# Nanobody substitutions against a Streptococcus LytTR family transcriptional regulator

Target, the regulator or possibly one domain of it: MKVSLEKVAHGETEVIIRYTEMTDSLRSLINLVAGQAEKILGRNEEGQRFILISEILYFESVDGRVYAYTASDVLQVAQTLKELTKIYPDSFFRCSKSMLLNILRIAHFKSQAYGRIEARLDNGEKIIISRKYAGALRQLLAEGVQDENEMAENF

Starting nanobody (both chains are numbered sequentially): DVQLVESGGGLVQPGGSLRLSCAASGRSISTYRMGWFRQAPGKAREFVVAINWNGSTKDAVSLEGRFTISRDNAKNTVYLQINSLRPEDTAVYYCASTRFAYLRLLSNEDLYDYWGQGTLVTVSS

Predicted structure:
Amino acid sequence: MKVSLEKVAHGETEVIIRYTEMTDSLRSLINLVAGQAEKILGRNEEGQRFILISEILYFESVDGRVYAYTASDVLQVAQTLKELTKIYPDSFFRCSKSMLLNILRIAHFKSQAYGRIEARLDNGEKIIISRKYAGALRQLLAEGVQDENEMAENF
Amino acid sequence: DVQLVESGGGLVQPGGSLRLSCAASGRSISTYRMGWFRQAPGKAREFVVAINWNGSTKDAVSLEGRFTISRDNAKNTVYLQINSLRPEDTAVYYCASTRFAYLRLLSNEDLYDYWGQGTLVTVSS
Repeated sequence: MKVSLEKVAHGETEVIIRYTEMTDSLRSLINLVAGQAEKILGRNEEGQRFILISEILYFESVDGRVYAYTASDVLQVAQTLKELTKIYPDSFFRCSKSMLLNILRIAHFKSQAYGRIEARLDNGEKIIISRKYAGALRQLLAEGVQDENEMAENF
Repeated sequence: DVQLVESGGGLVQPGGSLRLSCAASGRSISTYRMGWFRQAPGKAREFVVAINWNGSTKDAVSLEGRFTISRDNAKNTVYLQINSLRPEDTAVYYCASTRFAYLRLLSNEDLYDYWGQGTLVTVSS
């Protein structure tokens, strides 16, 4: 895959994908990129505002309410975690029954005992992904990863 | 798997209207996004219109809003209403389905998983 950058004088940031074959892995990349350009309505003490999906580190369900966490703010959203996975497919990883991680905000992964994975977000937060959910993460990233130790070393 | 069968094509006069149907079988289309494409003789297949599962739509700007997609999930059927028909609308019309999430990209035919065989619309000169 070739990657190129072009600085332009004005306009929105563009992502251009040139391809010969529409593979499943390419579809997942397109979903991920397209999802990051989306906005969601959130509320806090000051009122409501739109949040870029790319600004969200994770969603967390607390007492039946879902919150979006950015680097600087926490805003309640109207959607459930289940709804969010349908609206933004391939953009968020379900790391527990109460949390969705933004895949592009994960800085690295570290192998843990019993098939668990530690994900470090780019704000420094560490999230433990249980064995139940770690398998789904490995499948999402299935680019020839052979076993748990090798996968963890390469994340 | 989803099987799609288009119907309602035929010969029509310029300025007329036509409604195409796309009957789905095998699976419910309630979780699918649906699109219409067309291919004129000697041309590449082109995007006409798409509909999200929630009823939101996207159409090709060049078609000036003459093409309206609708869905009836209870009948497992998608429709294409074509108004103010022109001779350049003569084409084979294809119904397609996908689970790809983002409607704004569904003008790209490579994102669709299942396709019908097409129905011919001829606008007389």

All structures and effects here come from computation, and none has been measured by experiment.

## CDR3 along the target helix from R27 to A34

Design 1 makes the binder substitution D113V. From what the model says, it likely enhances binding over the starting nanobody. D113, in CDR3, forms a salt bridge with target R27, whereas valine rests against the same arginine, whose long side chain offers some nonpolar surface. Hydrogen bonds also appear from binder R33 to the backbone of target K86, and from the binder A101 backbone to target N31. The gain may therefore reflect better seating of the loops as well as the local contact. This design becomes the incumbent.

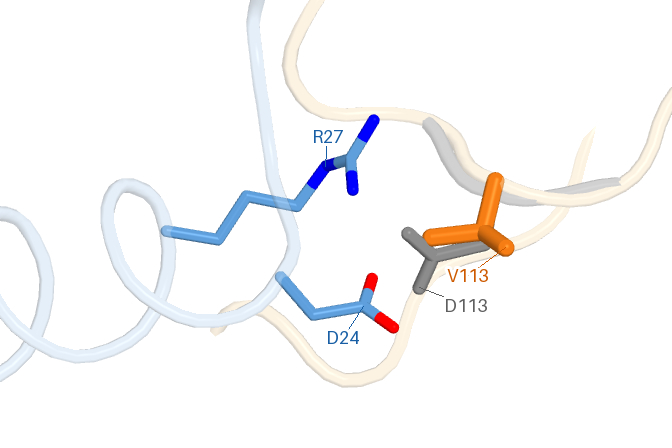
D113V near target D24 and R27, with the old binder laid onto the new pose, the old side chain gray, the new one orange and target residues blue. These views use one predicted model apiece and draw its polar contacts as dashes; the description keeps to bonds found in a majority of the models.

Design 2 combines Y102R and D110E in CDR3. Think of the pair as a large downgrade to predicted binding. In the incumbent, Y102 lies across target N31, A34, G35, E38 and Y88, while D110 hydrogen-bonds to target Y19 and touches M22. The variant has no reliable placement, so its contacts cannot be read. Losing the broad ring or lengthening the acid could each spoil the fit, and both are discarded.

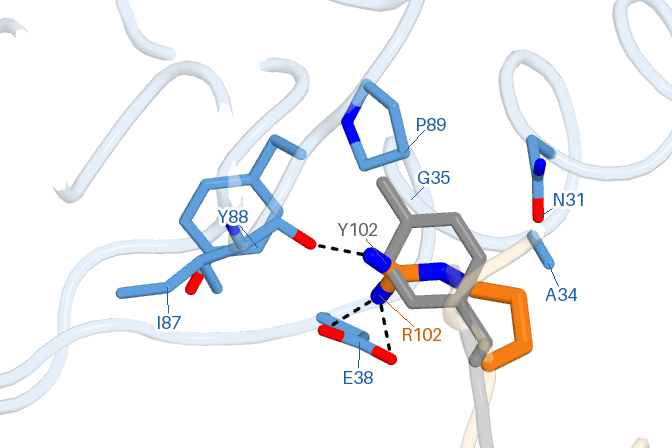
Y102R with target N31, A34, G35, E38, I87, Y88 and P89.

Design 3 tries V113F. In this binder, it sharply reduces predicted binding. Valine sits against target R27, but with phenylalanine the model cannot settle on a binding mode. Hydrophobicity alone is apparently not enough here, and the ring may be too bulky. V113 stays.

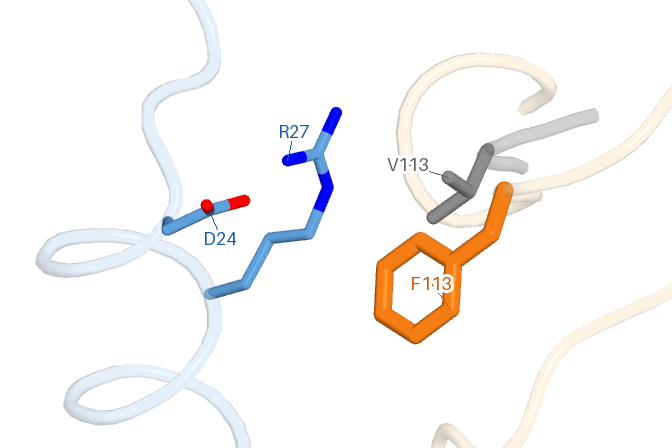
V113F beside target D24 and R27.

Design 4 introduces F100V in CDR3. The model suggests that it likely enhances binding. F100 leans on target I30 and N31, while the smaller valine meets R27 instead. The backbone of binder R99 gains a hydrogen bond to target N31, although binder Y102 loses touch with Y88. Removing the ring plausibly lets the loop's main chain settle against the helix. The new incumbent carries D113V and F100V.

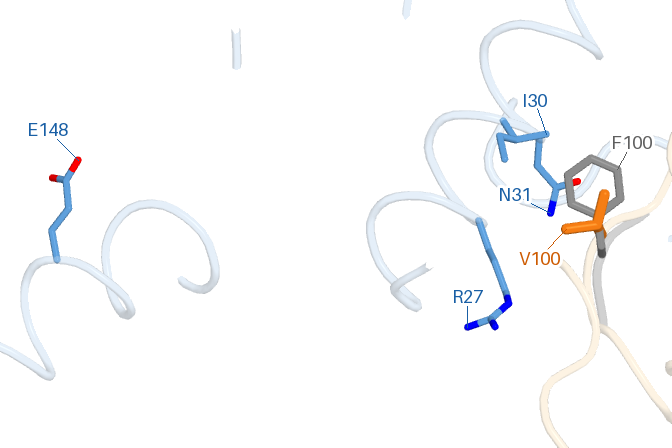
F100V with target R27, I30, N31 and E148.

## CDR3 near target A34, E38, Y19 and P89

Design 5 pairs L105D with Y112H, both in CDR3. Think of these as a major downgrade to computed binding. L105 only grazes target I30 and A34, and Y112 only grazes R27, yet the variant yields no dependable complex. Such light contacts do not explain the loss. A charge beside nonpolar surface or a disturbed loop shape might, but neither substitution is isolated and neither is kept.

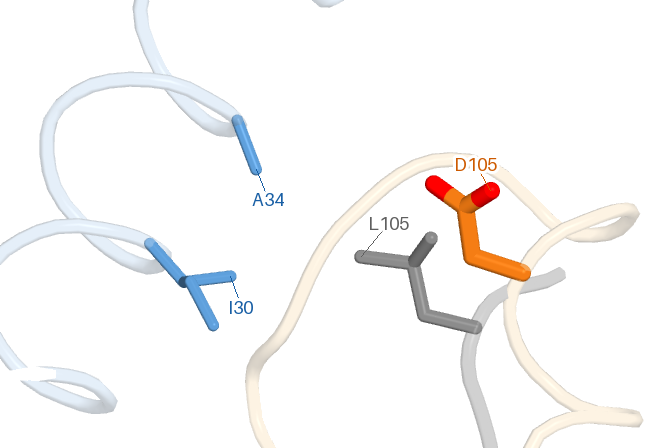
L105D next to target I30 and A34.

Design 6 tests Y102E. In this binder, it is predicted to reduce binding. The tyrosine's spread over target N31, A34, G35 and E38 gives way to a carboxylate close to the like-charged E38. Binder R104 also loses its salt bridge to E38. Repulsion probably adds to the cost of removing the ring, and the incumbent stands.

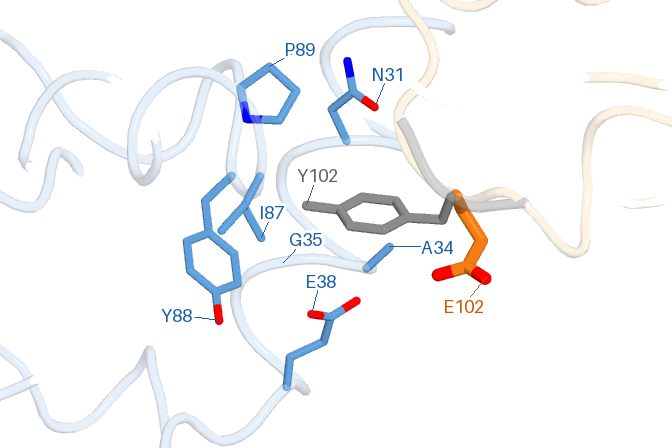
Y102E among target N31, A34, G35, E38, I87, Y88 and P89.

Design 7 combines R104N and D110Y in CDR3. Going by the model, they likely diminish binding. The short, neutral N104 finds no lasting partner where arginine pairs with target E38. Y110 keeps the backbone hydrogen bond to target R27 but gives up the aspartate's hydrogen bond and close fit with Y19. Either loss could account for the result, so R104 and D110 both remain.

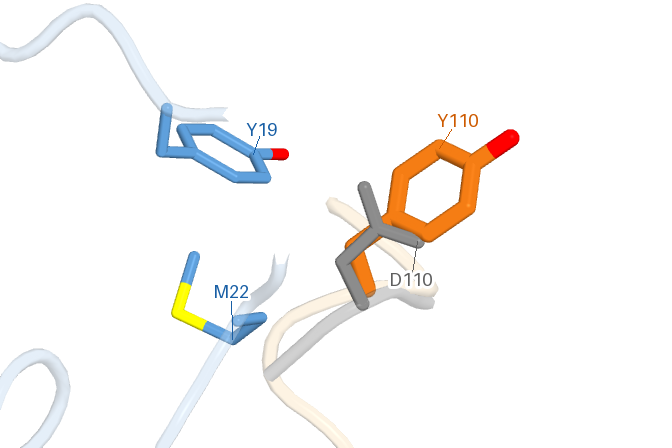
D110Y with target Y19 and M22.

Design 8 makes V100Q and A101Y in CDR3. Think of them as a steep downgrade in the prediction. Q100 leaves target R27 and only brushes N31 and P89. Y101 lies against R27 and hydrogen-bonds to it, replacing the alanine's contact with P89 and its backbone bond to N31. Binder Y102 picks up target Y88 and P89, but binder R99 loses its backbone bond to N31 and V113 loses R27. The larger side chains seem to shift the loop, and the new contacts do not compensate. The pair is dropped.

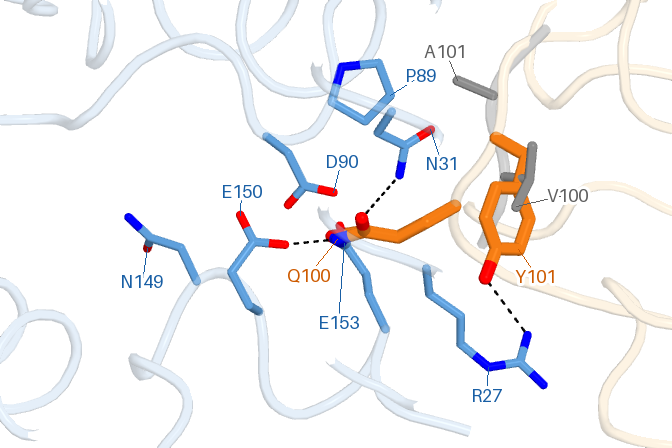
V100Q and A101Y with target R27, N31, P89, D90, N149, E150 and E153.

Design 9 tries L105F. In this binder, it leaves predicted binding about the same. Phenylalanine makes fuller contact with target I30 and A34 than leucine does. The position evidently has room for a ring, but the added contact brings no clear benefit, so the incumbent keeps L105.

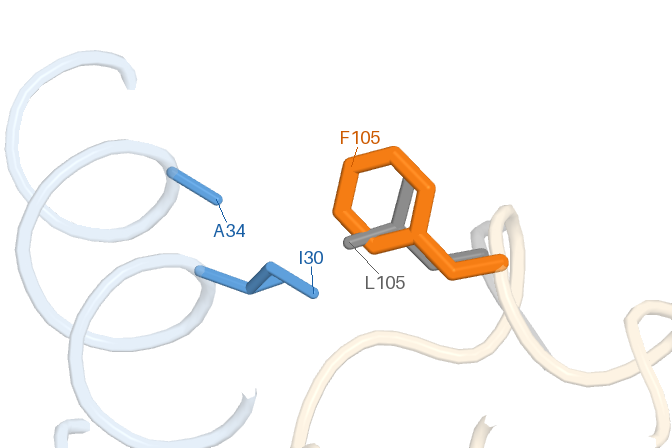
L105F beside target I30 and A34.

## CDR1 and CDR2 at target K86 and I87

Design 10 combines binder T31S in CDR1 with W53L in CDR2. From what the model says, together they likely enhance binding. T31 has no persistent contact, while S31 just reaches target K86. W53 rests on target I87, whereas L53 lies against K86, where it could meet the lysine's hydrocarbon stem. Smaller side chains may suit this patch, though neither can be credited separately. Both join D113V and F100V in the incumbent.

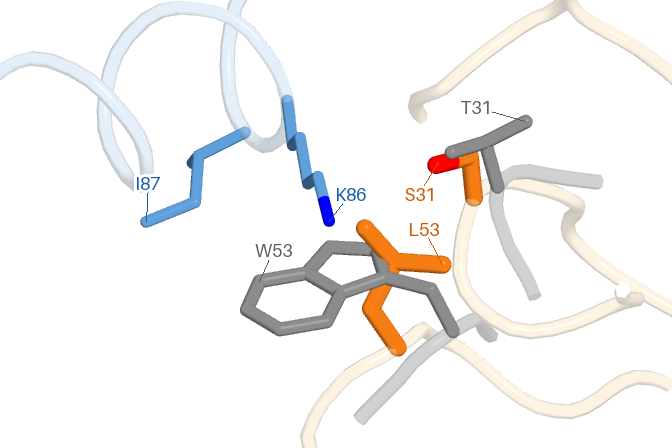
W53L and T31S with target K86 and I87.

## CDR3 around target N31 and A34

Design 11 pairs A101I with Y112D. Think of this as a large downgrade to expected binding. A101 nestles against target P89 while its backbone bonds to N31, and Y112 skims R27. The variant cannot be positioned with any certainty. As in design 8, a larger residue at 101 accompanies a large loss, and as in design 5, so does replacing Y112. Crowding and altered loop shape both remain possible, and the incumbent is unchanged.

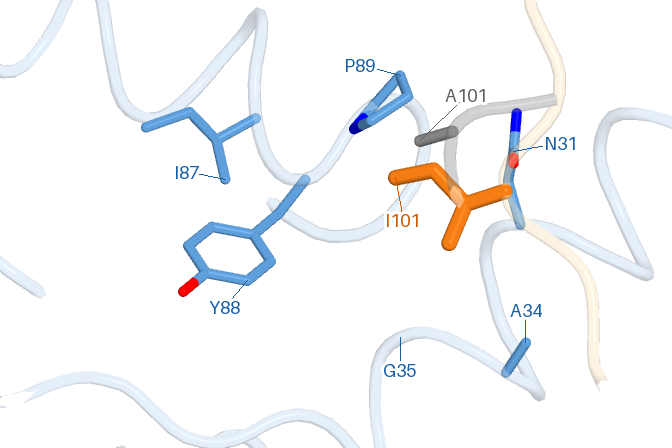
A101I, with the variant laid onto the earlier design's pose, near target N31, A34, G35, I87, Y88 and P89.

Design 12 tests Y102L. In this binder, it reduces computed binding. Tyrosine spans target N31, A34, G35, E38 and Y88, but leucine reaches only A34. Binder R104 loses both its hydrogen bond to the A34 backbone and its salt bridge with E38, and a new bond from binder S30 to target K86 does not make up for this. Since glutamate and leucine both break the R104 salt bridge, the ring probably helps position that arginine as well as covering the helix. Y102 stays.

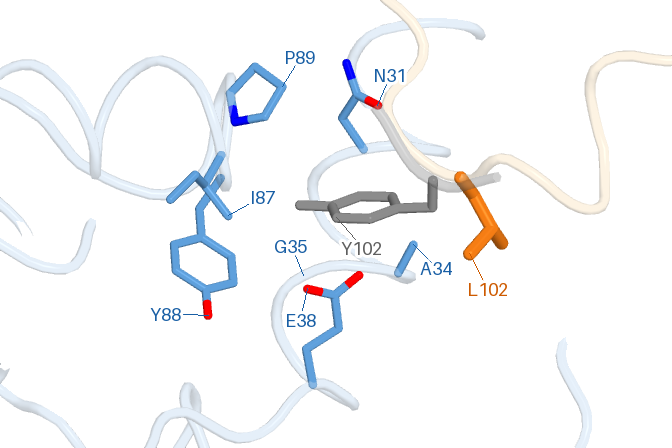
Y102L with target N31, A34, G35, E38, I87, Y88 and P89.

## Polar contacts at target Y19, K86 and I87

Design 13 makes N108V in CDR3. The model indicates that it likely diminishes binding greatly. N108 hydrogen-bonds to target Y19, which a valine side chain cannot do, and no trustworthy arrangement emerges for the variant. The lost bond may matter, and a branched residue may also distort the loop. N108 is retained.

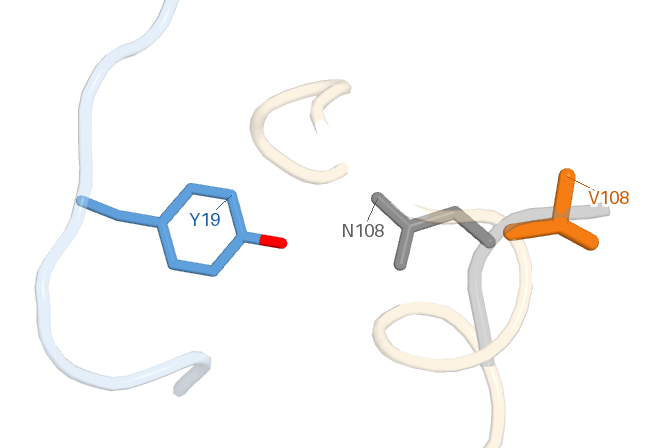
N108V near target Y19, with the variant laid onto the earlier design's pose.

Design 14 introduces R33A in CDR1. Think of it as a downgrade to modelled binding. R33 donates hydrogen bonds to the backbone of target K86 and I87, while alanine is too short to hold any contact. Binder V100 gains a contact with target I30, but that apparently cannot replace the arginine's hold. The incumbent keeps R33.

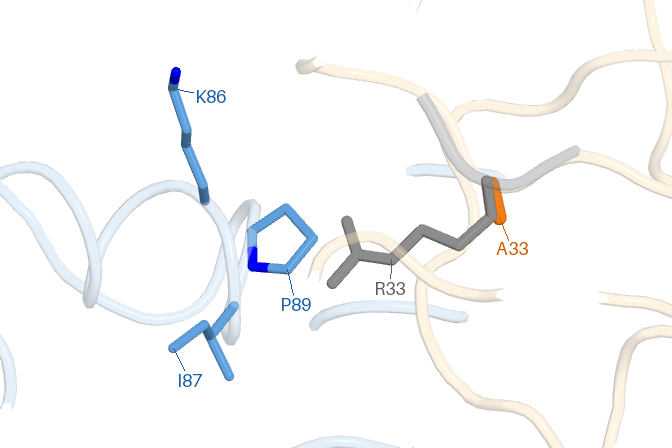
R33A with target K86, I87 and P89.

Design 15 tries D110L. In this binder, it is expected to reduce binding. The backbone bond to target R27 survives, but the aspartate's hydrogen bond to Y19 and its contacts with Y19 and M22 disappear. Binder N108 loses its own bond to Y19, suggesting that the two polar residues work together. This also fits the losses with E110 and Y110, although each came with another substitution. D110 stays.

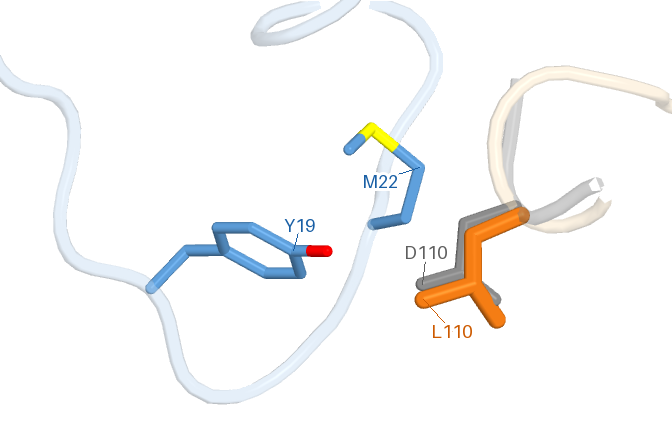
D110L beside target Y19 and M22.

## What the predictions favor at this interface

The best overall is design 10, carrying T31S, W53L, F100V and D113V. It is predicted to bind far better than the starting nanobody, with a confidently modelled interface.

Final sequence: DVQLVESGGGLVQPGGSLRLSCAASGRSISSYRMGWFRQAPGKAREFVVAINLNGSTKDAVSLEGRFTISRDNAKNTVYLQINSLRPEDTAVYYCASTRVAYLRLLSNEDLYVYWGQGTLVTVSS

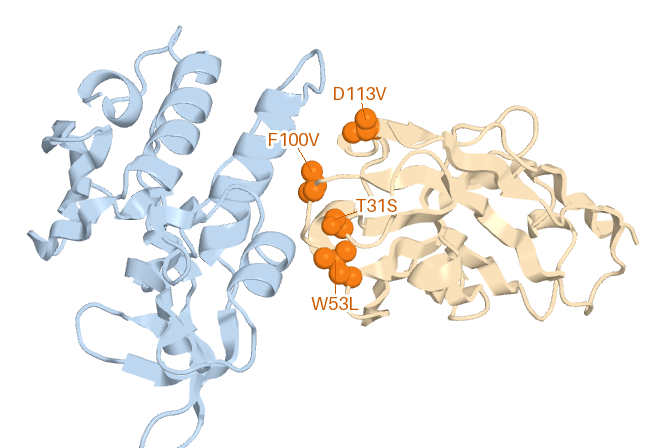
The final complex, with the target pale blue, the binder pale orange and side chains that differ from the start shown as orange spheres.

The predictions favor a CDR3 lying close along the target helix, with compact valines at 100 and 113 against target R27 and backbone bonds from binder R99 and A101 to N31. R99 also engages target D24, R27, S28 and D90, though it is never varied. Position 102 appears to need its broad tyrosine, beside an R104 that reaches target A34 and E38.

Target Y19 favors the short polar pair N108 and D110, with binder L111 against nearby M22. At target K86 and I87, the model prefers the long hydrogen-bond donor R33, with the combination of binder S31 and L53 alongside. Binder position 105 accepts leucine or phenylalanine.

The predictions argue against a bulky ring at 100 or 113, an acid or leucine at 102, shortening R33, and nonpolar replacements at 108 or 110. Enlarging A101, replacing Y112 or R104, and placing a charge at 105 also look risky, though that evidence comes only from paired substitutions.